Student: The target is the head-to-tail stopper from Tankvirus: MSTEVPVFPRDGLLGPIEVESVPKVVSAMALTEETADQVIAWIEGVRGLGAACRNSHNVGGNWVEQGIYVPAMPPLKEGQEHTPYSSGIVPAAFGQWIIRGIEDEFYPCDVEVFAKSYRGRSGS

The starting minibinder is: SALREIIRVLRYLERMVDHLPDDSEEVRELAEDLEELKRMIRNGVPRDELKEFVRYIQQKLFHLILNQ

Structure prediction before any mutation:
């Protein structure tokens, strides 16, 4: 029927254990130069204004866009300290999937990994 | 409301900047940008312009954090 959830060890576990994820339905958007604004709006709709933004640099006089920044950690709980180091912001590149995790974290996923890990789902 | 959300993000950005080392030009520029945002709010700048300025500040902050 169900398997036991591993208990977090007090005395340390010397090696990795094998686990199996619980299946979850999540949302994803493809991140491209054309969808970037829509992906940002999607993330802002969940995490608030300014939660994601373009990752752009001027290199040798040329403007280069590499993707966006996304909040890859869950929102801080009330009472937790807001610092630059607790934000979980990571770069996501054009050509990656952006996945909305079950805790409202947003993280990039390579196309090849996504193809192995996810399947489409019909709406009911 | 949109204005309430902008003020909430302003407070968040102030906290983030307060935890950064204040001996760099980039951090001082962020602090000045936050003061400008406060002036824009007081002067009734349209909310779409406020949102764009918030996103500009966020981009500078994220770039600074990730490229140090």
């Amino acid at each position: 029927m169900s398997t036991e959830v591993p208990v977090f060890p007090r005395d340390g576990l010397l090696g990795p254990i094998e686990v199996e994820s619980v299946p979850k339905v999540v949302s994803a958007m493809a991140l491209t130069e054309e969808t970037a604004d829509q992906v940002i709006a999607w993330i802002e709709g969940v995490r608030g204004l300014g939660a994601a933004c373009r990752n752009s640099h001027n290199v040798g006089g040329n403007w280069v866009e590499q993707g966006i920044y996304v909040p890859a950690m869950p929102p801080l709980k009330e009472g937790q300290e807001h610092t630059p180091y607790s934000s979980g912001i990571v770069p996501a590149a054009f050509g990656q999937w952006i996945i909305r995790g079950i805790e409202d974290e947003f993280y990039p996923c390579d196309v090849e990994v996504f193809a192995k890990s996810y399947r489409g789902r019909s709406g009911s | 409301s949109a204005l309430r959300e902008i003020i909430r993000v302003l407070r968040y950005l102030e906290r983030m900047v307060d935890h950064l080392p204040d001996d760099s030009e980039e951090v001082r520029e962020l602090a000045e940008d936050l003061e400008e945002l406060k002036r824009m709010i007081r002067n009734g700048v349209p909310r779409d312009e406020l949102k764009e300025f918030v996103r500009y500040i966020q981009q500078k902050l994220f770039h600074l954090i990730l490229n140090q």

Tutor: All structures and binding effects here are predictions, and experiments might show otherwise.

Student: What do the binder mutations L20M and Q59D do?

Tutor: They are predicted to be deleterious. In the starting binder, loop residue L20 rests against target P84, while Q59 on helix 3 touches target C53 and hydrogen-bonds to the backbone of R54. A shorter, charged aspartate might lose that bond, but the variant has no reliable placement, and either mutation could be responsible.

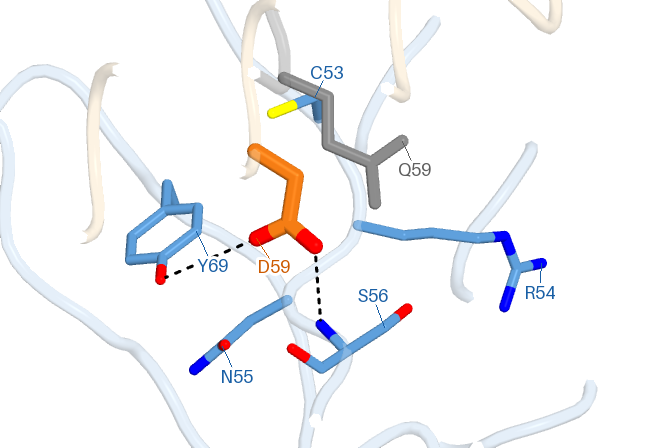
Q59D beside target C53, R54 and S56, with the old side chain gray, the new one orange and target residues blue. The close-ups each come from a single predicted structure, whose polar contacts are dashed; only those that persist from model to model count as bonds in the text.

Student: What about R15N, F62L and H63M?

Tutor: That variant scores far below the starting design. Originally, binder R15 lies against target H82, F62 against target C53, Y69 and I89, and H63 grazes target H57 and Y69. Removing an aromatic ring from that largely hydrophobic patch may be costly, though the new arrangement is uncertain.

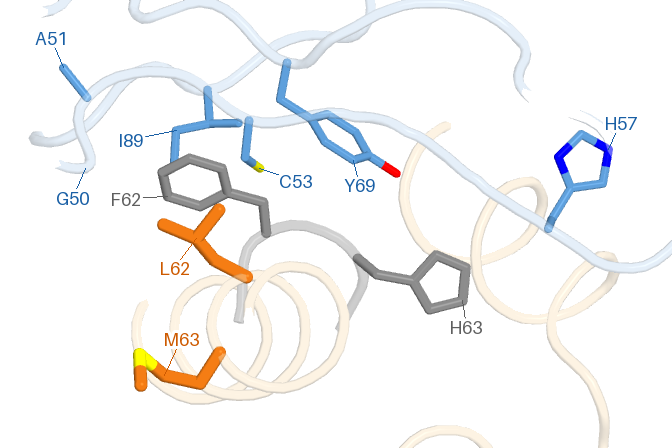
F62L and H63M near target C53, H57, Y69 and I89.

Student: And R55I with Q59E?

Tutor: The calculation disfavors the pair and settles on no clear binding mode. Binder R55 on helix 3 forms a salt bridge with target E44 and leans on L49. Isoleucine cannot keep that charge pairing, although the acid at position 59 could also contribute.

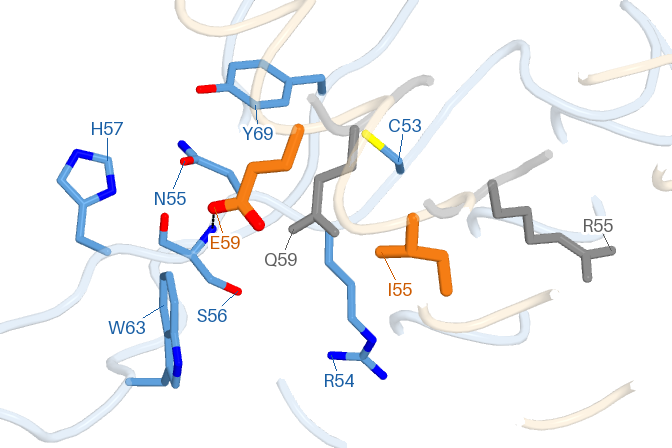
R55I and Q59E, with target C53, R54, S56 and Y69.

Student: How do Y12H, M16I and V54A fare?

Tutor: Predicted affinity decreases. Binder Y12 and M16 on helix 1 meet the target loop around H82, and V54 on helix 3 meets target L49. Smaller or differently shaped side chains might loosen both contacts, but the modelled complex is too uncertain to tell.

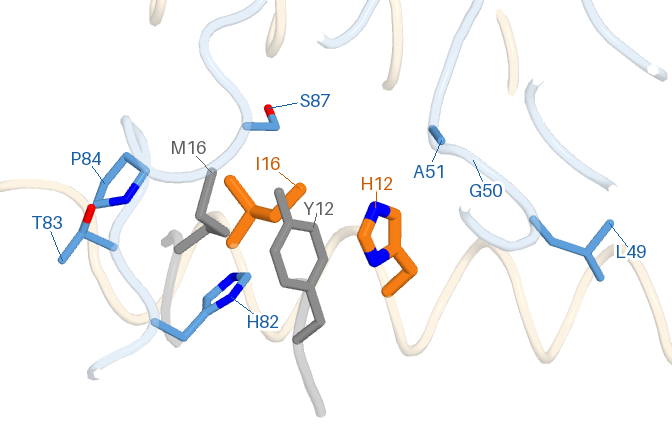
Y12H and M16I near target H82, T83 and P84.

Student: What happens with Y12E and D23S?

Tutor: This variant scores far above the starting design and becomes the current lead. Where tyrosine simply rests on target H82, glutamate keeps the contact and adds a hydrogen bond, a natural pairing of carboxylate and histidine. Binder I65 also picks up target I89. Loop position 23 has no lasting contact either way, so Y12E is the likelier cause, though it is never tested alone.

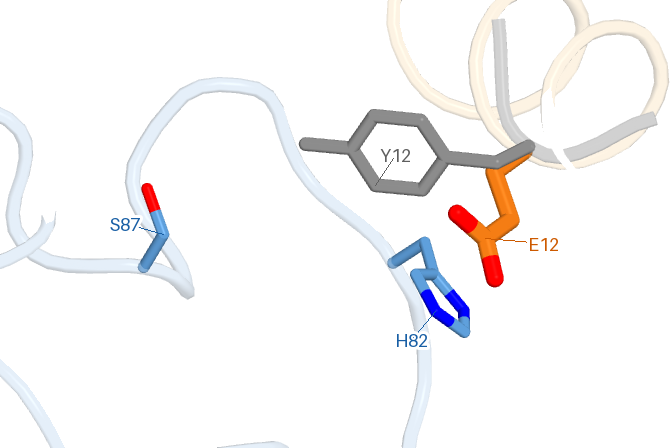
Y12E with target H82 and S87.

Student: What about K51W, Q59M and Q68H?

Tutor: They are expected to hurt badly. In the current lead, K51 touches target L49, Q59 bonds to the backbone of target R54, and Q68 has no stable partner. Methionine is poorly suited to replacing that hydrogen bond and tryptophan may crowd L49, but no dependable structure supports either guess.

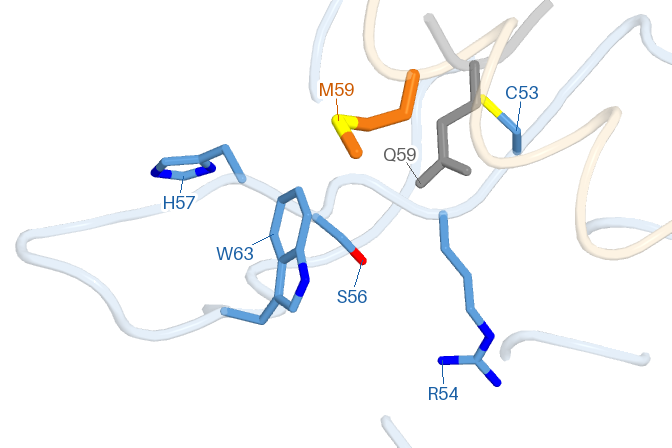
Q59M near target C53, R54, S56 and H57.

Student: And M16Q alone?

Tutor: It is predicted to be beneficial and joins the current lead. Glutamine contacts target H82, T83 and P84 just as methionine does, so the contacts don't explain the gain. An amide may simply suit this fairly polar loop.

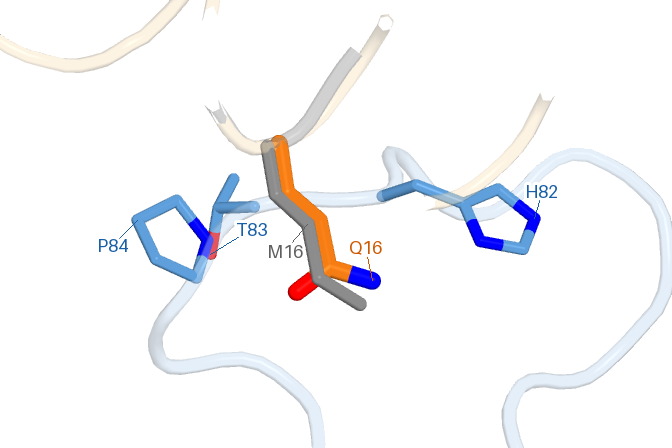
M16Q with target H82, T83 and P84.

Student: What does H19N do?

Tutor: It scores below the current lead. Binder H19, at the end of helix 1, hydrogen-bonds to target E81 and the H82 backbone while nestling against E81, T83 and P84. Asparagine keeps only the backbone bond, and binder Q16 loses target H82. The ring apparently covers more of this loop than a small amide can.

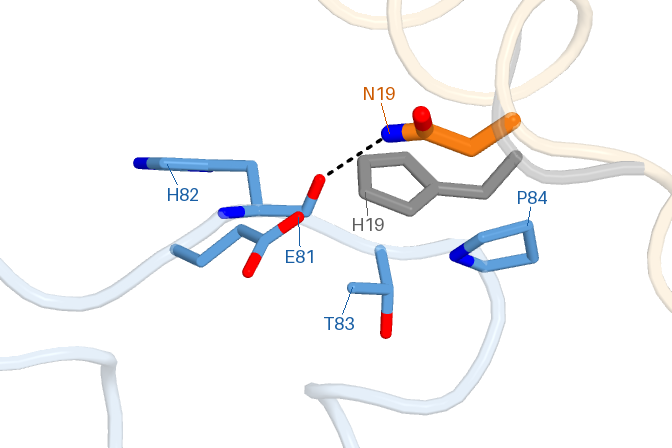
H19N beside target E81, H82, T83 and P84.

Student: How about F62V?

Tutor: Predicted affinity decreases sharply. From helix 3, valine still reaches target Y69 and I89 but loses C53. A short, branched side chain probably fills this patch poorly, and valine is also less comfortable in a helix.

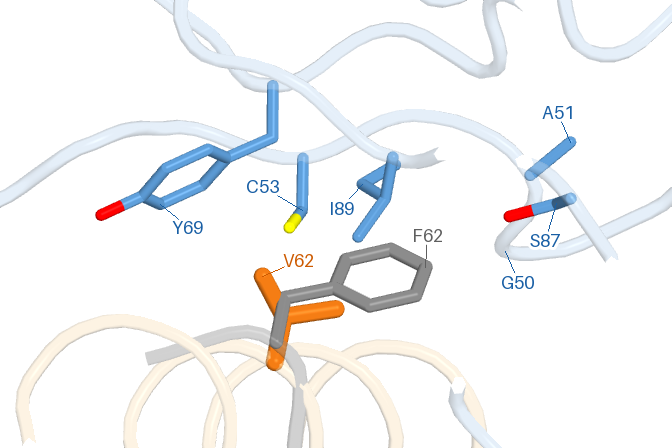
F62V with target C53, Y69 and I89.

Student: And R15F?

Tutor: It is predicted to be neutral, so the current lead keeps arginine. On helix 1, phenylalanine retains target H82 and adds E81, but binder H19 loses its contacts with target E81 and T83, including the E81 hydrogen bond. The gain and losses may cancel.

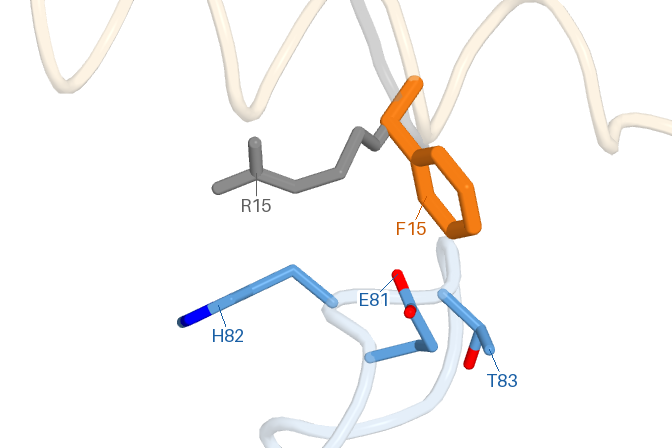
R15F beside target E81, H82 and T83.

Student: What comes of V9A with E49V?

Tutor: The pair is strongly disfavored by the calculation. Binder V9 on helix 1 only brushes target L49, and binder E49 on helix 3 has no consistent target contact. The variant cannot be placed with confidence, and those sparse contacts leave the large drop unexplained.

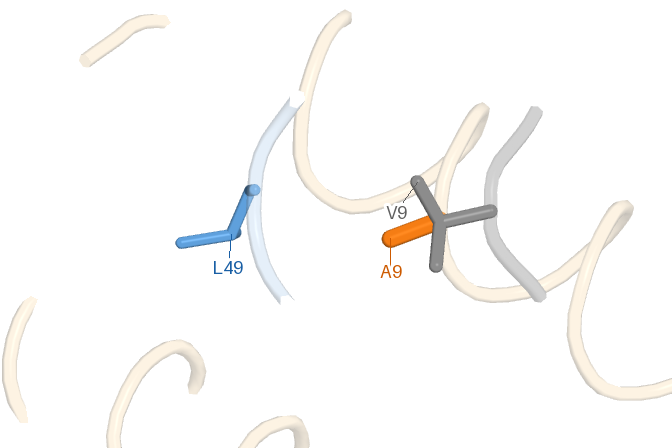
V9A near target L49.

Student: What about F62A?

Tutor: It is expected to hurt. Alanine keeps target Y69 but loses C53 and I89, and binder Q58 loses its hydrogen bond to the backbone of target G50. Meanwhile, binder H63 gains contacts with target N55 and Y69 and a bond to the S56 backbone, which may explain why alanine costs less than valine.

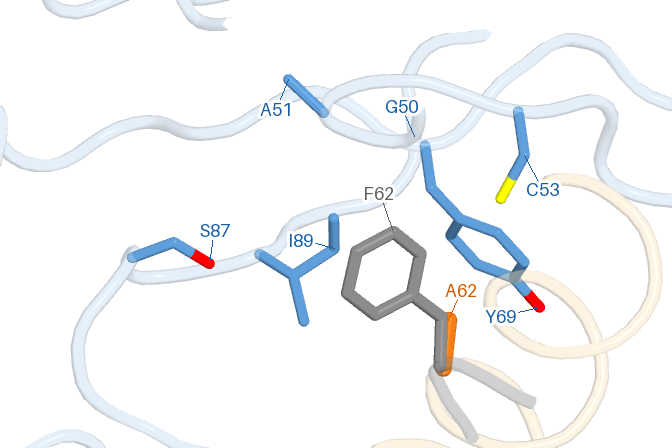
F62A with target G50, C53, Y69 and I89.

Student: Suppose R15F is combined with R55H?

Tutor: That combination scores below the current lead. Binder F15 makes the same trade as before, while H55 stays on target L49 but replaces the E44 salt bridge with a hydrogen bond. Since R15F alone appears neutral, the lost charge pairing is the likely cost, despite added packing by binder V9, Q58 and Q59.

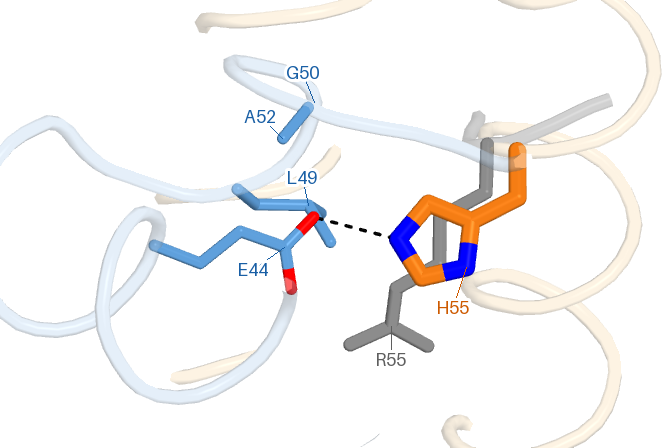
R55H beside target E44 and L49.

Student: How do E5M, I6T and Q58I fare?

Tutor: They are predicted to be highly deleterious. Binder E5 and Q58 hydrogen-bond to the target backbone at L49 and G50, respectively, while I6 skims target L49. Hydrophobic replacements at 5 and 58 would forfeit those bonds, but without a trustworthy pose the blame cannot be divided.

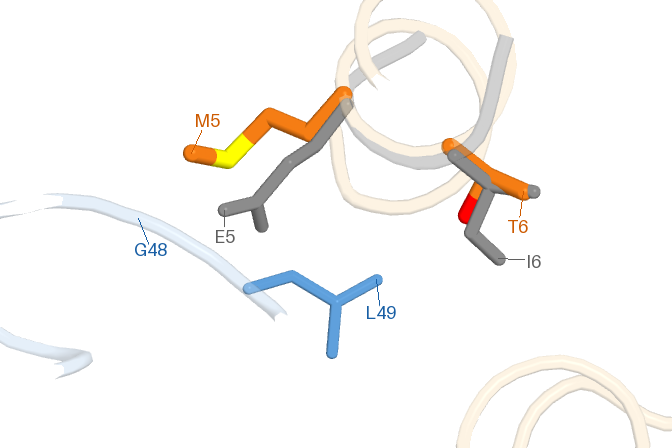
E5M and I6T near target G48 and L49, with the variant overlaid on the earlier design's pose.

Student: What about V9A, A31Q and Q59S?

Tutor: Predicted affinity increases, and all three enter the current lead. Binder A9 settles against target L49, which valine only grazes, and position 31 on helix 2 still has no steady contact. Serine keeps glutamine's contact with target C53 and its R54 backbone bond, but drops a bond to S56.

Binder R55 and Q58 gain packing against target E44 and C53, respectively, while the bonds to the target's L49 and G50 backbone disappear, as does binder Q16's contact with target H82. Smaller side chains may let the helices sit closer, but no single mutation can take the credit.

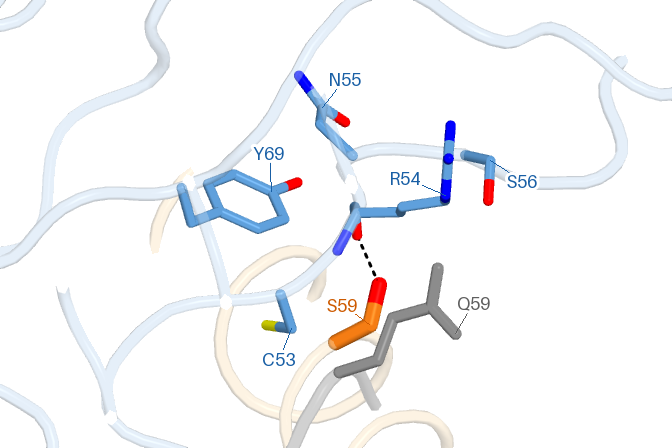
Q59S with target C53, R54 and S56.

Student: And F62H?

Tutor: It scores far below the current lead. Histidine keeps target Y69 and I89 but loses C53, while binder R55 loses target L49 and binder L66 loses target I89. A smaller, polar ring seems a poor substitute on this hydrophobic surface.

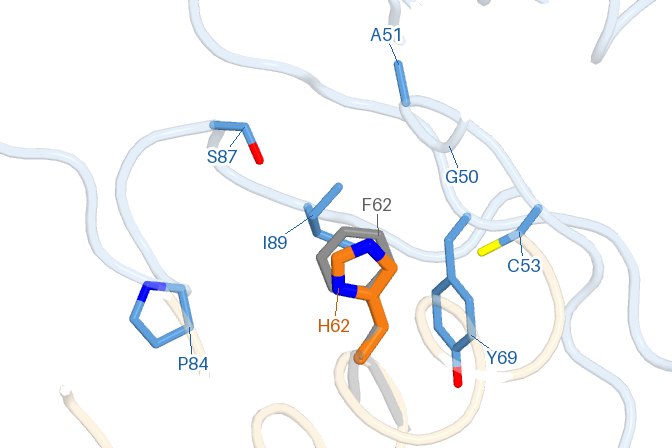
F62H near target C53, Y69 and I89.

Student: Which design comes out best overall?

Tutor: The one carrying V9A, Y12E, M16Q, D23S, A31Q and Q59S, which scores far above the start and has a confidently predicted interface: SALREIIRALRELERQVDHLPDSSEEVRELQEDLEELKRMIRNGVPRDELKEFVRYIQSKLFHLILNQ

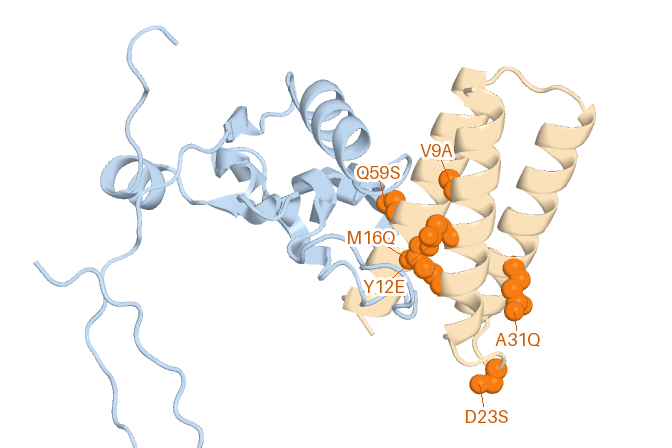
The final complex, with the target pale blue, the binder pale orange and side chains that differ from the start as orange spheres.

Student: So what does this target want from a binder?

Tutor: Along the target loop from E81 to P84, the predictions favor polar side chains on binder helix 1: glutamine at 16, histidine rather than asparagine at 19, and probably glutamate at 12. Position 15 accepts arginine or phenylalanine.

On helix 3, they favor phenylalanine at 62 against target C53, Y69 and I89, and arginine at 55 opposite target E44. Alanine at 9 and serine at 59 are favored in combination with A31Q.

The calculations argue most directly against smaller or polar residues at binder position 62, and also against removing the charge at 55. Acids or methionine at 59 and hydrophobic residues at 5 and 58 look risky too, though they appear only alongside other mutations.